Substitutions in a minibinder against a Bacillota DUF503 protein

The target is a DUF503 domain-containing protein from Bacillota, and the sequence used here may be one domain of it.

Target sequence: MIVYAECEYFIPTAHSLKEKRAVLQRMLTRTKQKYNVSIAEIDHQNTWQRVRLGIVTIASSREAADRELTNALHYLASNPQWEELNIWRDYV

The site is made mostly of beta strands, with adjoining loops and a small part of a helix. The binder is an 89-residue minibinder that meets it with its first two helices.

Starting binder sequence: HNLPQWVIDAFEAADSMRRLIGLGTPRGYFIVQLIHENLIKYLKNQAAKEKDEKIRAQILKAIKELEGALDKTPQEQLAALEKILARFN

A model of the two together, with the target as the first chain:
């Protein structure tokens, strides 16, 4: 089973692409290490206060995949350096 | 070929999700890449657990084919999935 999500964040304190990418890269690395997911920035690559992430996981059951995805999304939302704007999920 | 059902299910789930997302936009392109990468990661974990040497070798061969498509277009990645599925049906 595959589950997929997109999430958008706002980084009010980012004043350059370098500052944004430092925050983003740290979160991407930690999320991939902590959860069995694939994750990357899928839009807003050249906008320093906006981030849109795509997240994918596959597991033997929908329940397991959904749990792993949900845990990864909660971890991402816990980052104090950005504000959650939107989450969208899809299932197969 | 007698691949385990979970292998077949993984390929079909990946193929179905890629078709649902569409292939014509930059965002869709990144999503297809993430699906492809996650399928490879999942198959590698399962191959490490697989005790049947013949089945494990078939999974590893499929992984190699998928890895060869990682830097290709979404259409080529879809073709790689379809080719693998056809081999085992």
């Amino acid at each position: 089973m595959i589950v997929y999500a997109e999430c958008e964040y706002f980084i009010p304190t980012a004043h350059s692409l370098k500052e944004k990418r430092a925050v983003l890269q740290r979160m991407l690395t930690r999320t991939k290490q902590k959860y069995n997911v694939s994750i990357a920035e899928i839009d807003h690559q050249n906008t320093w206060q906006r981030v849109r992430l795509g997240i994918v996981t596959i597991a033997s059951s929908r329940e397991a995949a959904d749990r792993e995805l949900t845990n990864a999304l909660h971890y991402l939302a816990s980052n104090p350096q950005w504000e959650e704007l939107n989450i969208w999920r899809d299932y197969v | 070929h007698n691949l385990p059902q979970w292998v077949i299910d993984a390929f079909e789930a990946a193929d179905s999700m890629r078709r649902l997302i569409g292939l014509g936009t930059p965002r869709g392109y990144f999503i297809v890449q993430l699906i492809h990468e996650n399928l490879i990661k999942y198959l590698k974990n399962q191959a490490a657990k697989e005790k049947d040497e013949k089945i494990r070798a078939q999974i590893l061969k499929a992984i190699k084919e998928l890895e060869g498509a990682l830097d290709k277009t979404p259409q080529e990645q879809l073709a790689a999935l379809e080719k693998i599925l056809a081999r085992f049906n």

At the start, binder helix 2 lies across the strands, while helix 1 touches target I2 and V92. Each mutant is compared with the parent sequence, meaning the best design so far. All structures and binding effects here are computed predictions, not experimental measurements.

Predicted binding after A13L is weaker. The alanine, in helix 1, rests against target I2, and leucine reaches target I58 as well. However, binder N38 loses its hydrogen bond to the backbone of target V56. The larger side chain may disturb how the helices sit, and alanine stays.

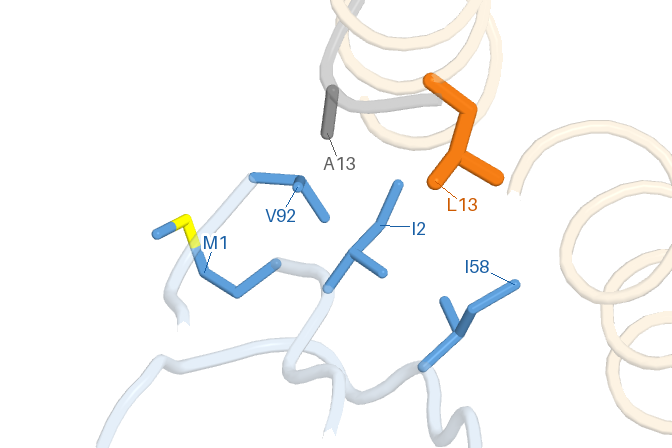
A13L near target M1, I2, I58 and V92, with the old side chain in gray, the new one in orange and target residues in blue. Dashes in these pictures mark polar contacts in a single prediction; the text follows the consensus of the predictions, so the two can differ.

What is modeled next is A13R, and it appears to impair binding severely. The mutant cannot be placed reliably on the target. A long, charged side chain is probably a poor match for the nonpolar surface at target I2.

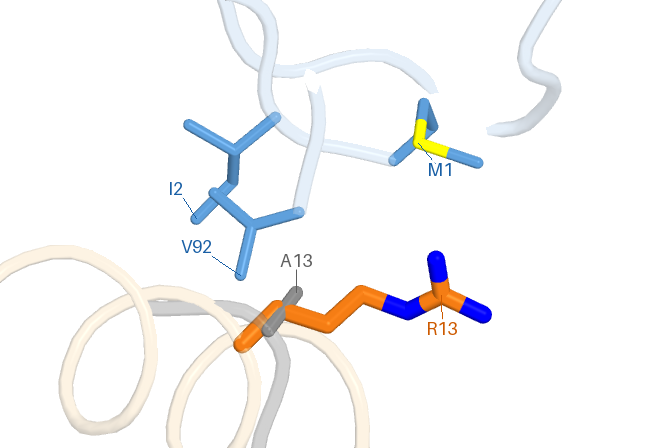
A13R with target M1, I2 and V92.

Seemingly, the W6F mutant's predicted affinity is far higher than that of the parent sequence. Neither ring at this helix 1 position makes a lasting target contact. Elsewhere, binder S16 gains a hydrogen bond to the backbone of target V92, and binder F30 and L34 pick up target A40 and I55, respectively, although binder N38 loses its bond to target V56. The smaller ring may act indirectly, by letting the helices settle differently. W6F is carried forward.

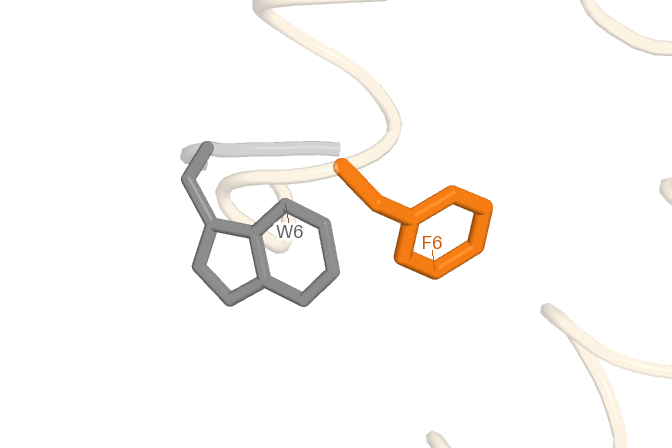
W6F, with the old binder laid onto the new pose and no target residue close enough to draw.

With A13L made again, now alongside F6, predicted binding is much weaker. Leucine turns a glancing contact with target I2 into packing against I2 and I58, but binder L34 loses target I55 and binder L39 loses target I58. As before, a local gain seems to come at the expense of helix 2.

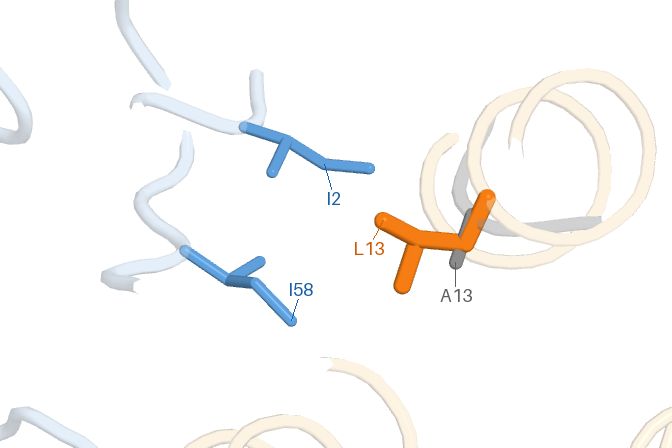
A13L with target I2 and I58.

Modeled together, R27K and K41Y in helix 2 appear to impair binding. K27 keeps the salt bridge that arginine makes with target E6. Y41 still lies against target N36 and hydrogen bonds to it, but gives up lysine's bonds to the backbone of target K32, Y35 and V37. Binder E37 also gains contact with target S38, while binder L34 loses target I55. Lysine's amino group suits a cluster of backbone carbonyls, so its removal is a plausible cause, though neither substitution is tested alone.

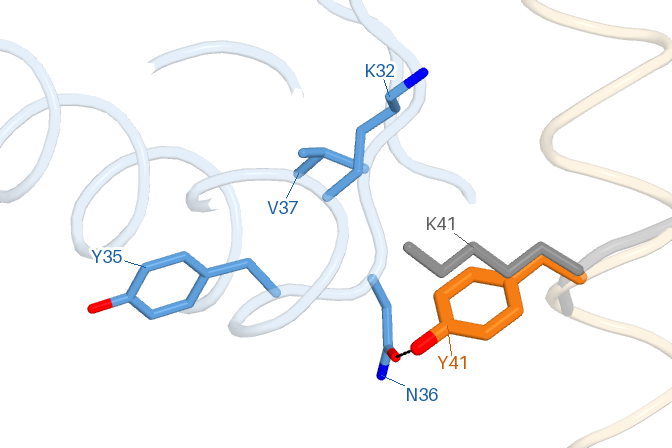
K41Y with target K32, Y35, N36 and V37.

The I31N mutant's computed affinity is far lower than the parent sequence's. Isoleucine in helix 2 sits against target Y4, whereas the asparagine mutant has no dependable bound arrangement. The likely problem is a polar amide where the aromatic ring favors a nonpolar partner.

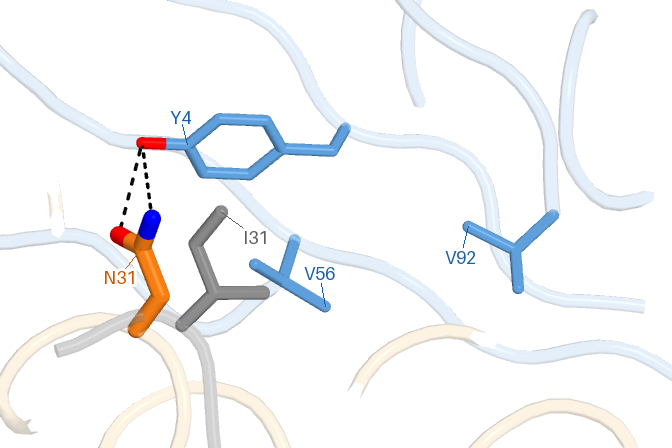
I31N with target Y4, V56 and V92.

Binding after E12A is predicted to be weaker. The helix 1 glutamate lies against target M1 and hydrogen bonds to its backbone. Alanine is short, has no side-chain acceptor and keeps neither interaction, which probably explains the loss.

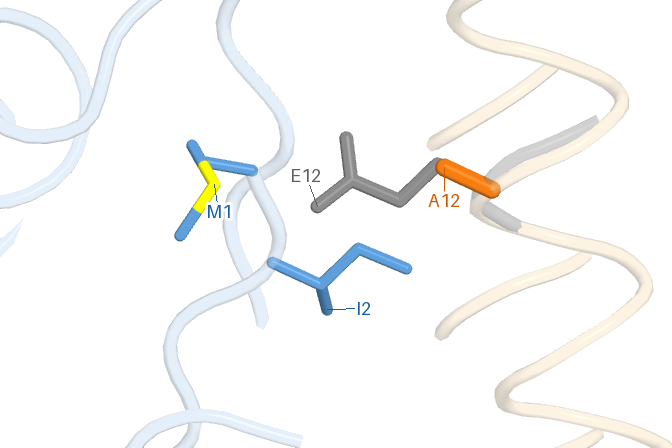
E12A with target M1 and I2.

The substitution modeled in this case is G22R, and it appears to enhance binding. Neither residue holds a contact with the target from this helix 1 position, and the only gain is that binder R27 now packs against its salt-bridge partner, target E6. Replacing a flexible glycine may steady the helix, but the contacts do not establish a cause. G22R joins W6F in the parent sequence.

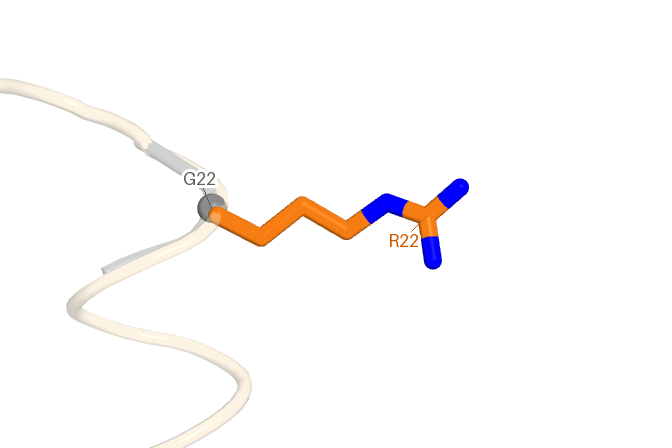
G22R, with no target residue close enough to draw.

For the E37Y mutant, expected affinity is far lower than for the parent sequence. Glutamate and tyrosine both only graze target S38 from helix 2, so the contacts do not explain the drop.

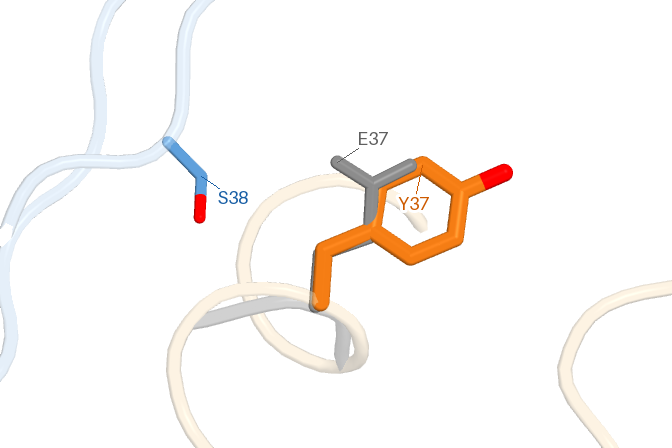
E37Y with target S38.

Predicted binding after the helix 1 pair D9T and A13V is stronger. D9 only brushes target S60, while T9 lightly touches target M1, I58 and A59 too. V13 packs against target I2 and I58. Binder Y42 gains a hydrogen bond to target S60, although binder L39 loses target I58 and binder R27 comes near the like charge of target R52. Valine may fill a space that leucine overfills, but the credit cannot be divided between the substitutions. Both are carried forward.

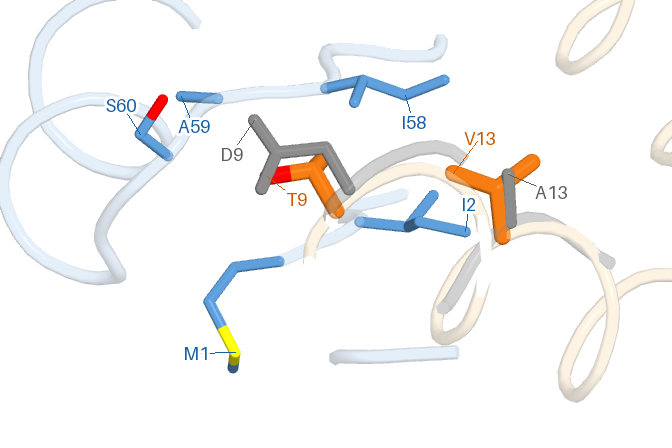
D9T and A13V with target M1, I2, I58, A59 and S60.

When T9N is modeled, it appears to impair binding. Of threonine's light contacts, asparagine retains only target S60, and that serine loses both its packing with binder Q5 and its hydrogen bond with binder Y42. Threonine may therefore help to seat its neighbors at this edge of the site.

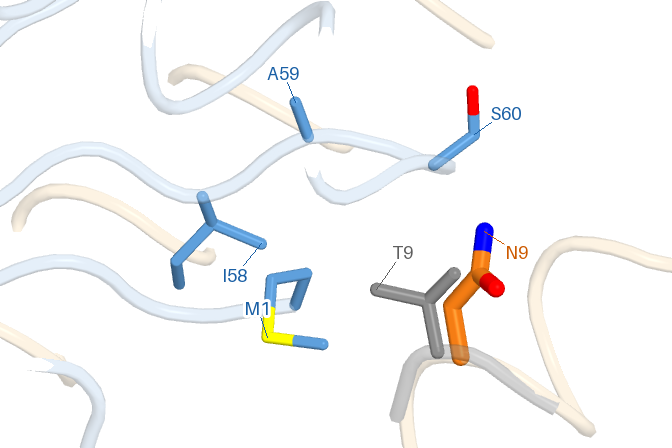
T9N with target M1, I58, A59 and S60.

Seemingly, the I31M mutant's predicted affinity is about the same as the parent sequence's. Methionine stays against target Y4 and also reaches target V92. Binder S16 and L20 gain contact with that valine, while binder R19 loses a hydrogen bond to its backbone. The position seems to tolerate another sizable nonpolar side chain, but with no clear gain, I31 stays.

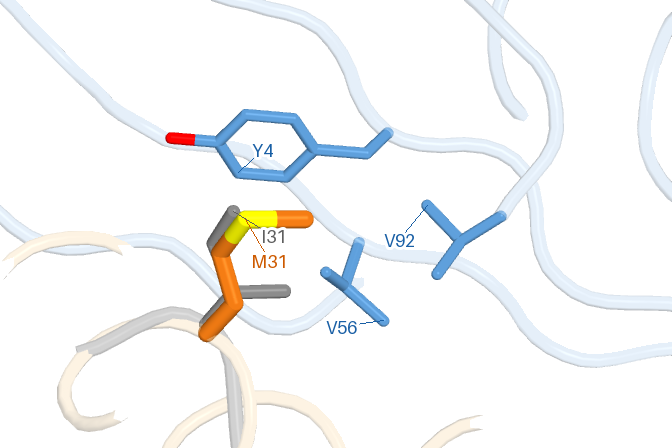
I31M with target Y4, V56 and V92.

Computed binding after F11R and Q33K is essentially unchanged. Position 11 in helix 1 and position 33 in helix 2 have no persistent target contact before or after, which fits the outcome. Neither substitution is kept.

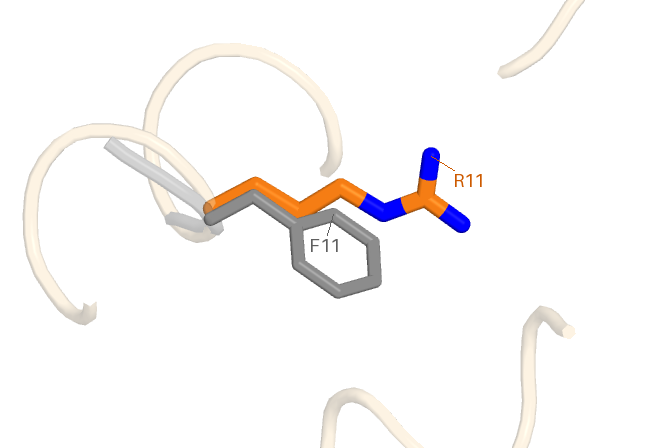
F11R, with no target residue close enough to draw.

What is modeled here is E37D, and it appears to leave binding largely unaffected. Where glutamate skims target S38, the shorter aspartate packs against it and forms a hydrogen bond, and binder N38 regains its bond to the backbone of target V56. These bonds may do little more than replace bonds to water. E37 stays.

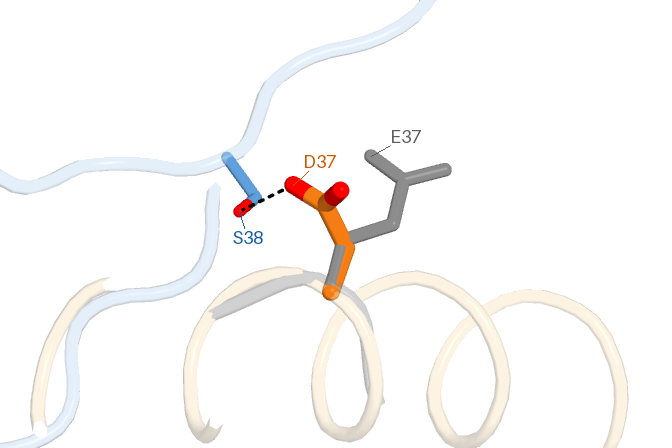
E37D with target S38.

The N45M mutant's expected affinity is about level with that of the parent sequence. This helix 2 position trades a hydrogen bond to target N36 for packing against the same residue. The exchange seems roughly even, and N45 is retained.

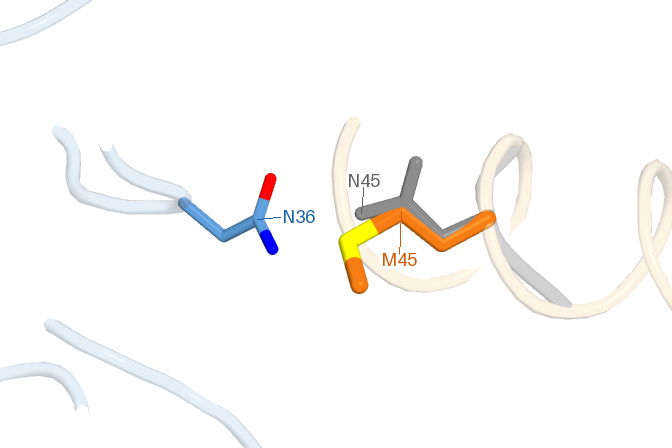
N45M with target N36.

Predicted binding after L34F is much weaker. Leucine sits at the center of the interface, against target S38, I39, G54, I55 and V56. Phenylalanine keeps target G54 and V56 but exchanges the others for Y4, A40 and I42. Binder F30 loses target A40 and G54, and binder R27 loses its packing with target E6. Target G54, having no side chain, probably leaves a shallow hollow that L34 and F30 share, and a second ring seems to crowd the first out.

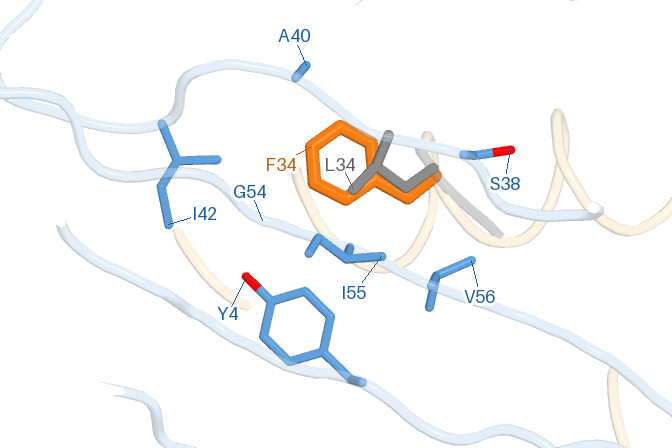
L34F with target Y4, S38, A40, I42, G54, I55 and V56.

Modeled as a pair, V13I and I31S appear to impair binding greatly. I13 keeps valine's contacts with target I2 and I58, but S31 scarcely reaches target Y4. Binder R19 loses its bond to target V92 and binder F30 loses target G54, while binder L20 gains target V92. Lost nonpolar packing at position 31 would agree with I31N and I31M, although added bulk at position 13 may also contribute.

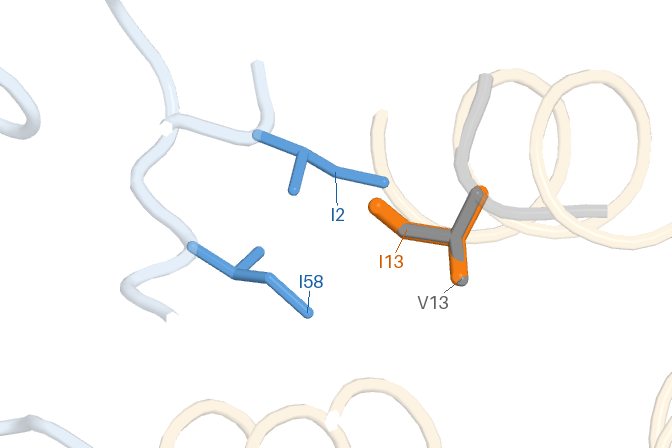
V13I with target I2 and I58.

The best design overall carries W6F, D9T, A13V and G22R. It is predicted to bind far better than the starting design, and its interface is modeled with confidence.

Final binder sequence: HNLPQFVITAFEVADSMRRLIRLGTPRGYFIVQLIHENLIKYLKNQAAKEKDEKIRAQILKAIKELEGALDKTPQEQLAALEKILARFN

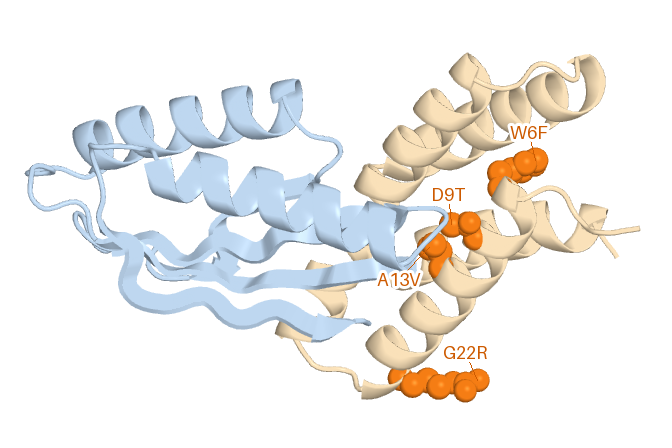
The final complex, with the target in pale blue, the binder in pale orange and the side chains that differ from the start as orange spheres.

The predictions favor a closely fitted nonpolar face on helix 2. Binder L34 covers the strands around target G54 and V56, with binder F30 beside it on target A40 and I42, and binder I35 on target I2 and V56. Binder position 31 suits isoleucine or methionine against target Y4. Polar side chains border this face: binder N38 bonds to target S38 and nearby backbone, binder K41 to the backbone of target K32, Y35 and V37, and binder Y42 to target S60, while binder R27 pairs with target E6.

On helix 1, the predictions favor the compact pair T9 and V13 near target I2 and I58, and glutamate at position 12 for target M1, with binder S16 and R19 bonding to the backbone of target V92. Binder F6 and R22 are favored despite having no steady target contact. They disfavor leucine or arginine at binder position 13, asparagine at 9, alanine at 12, a small polar residue at 31, phenylalanine at 34 and tyrosine at 37. Added contacts alone are a poor guide on this target, especially when a larger side chain gains them at its neighbors' expense.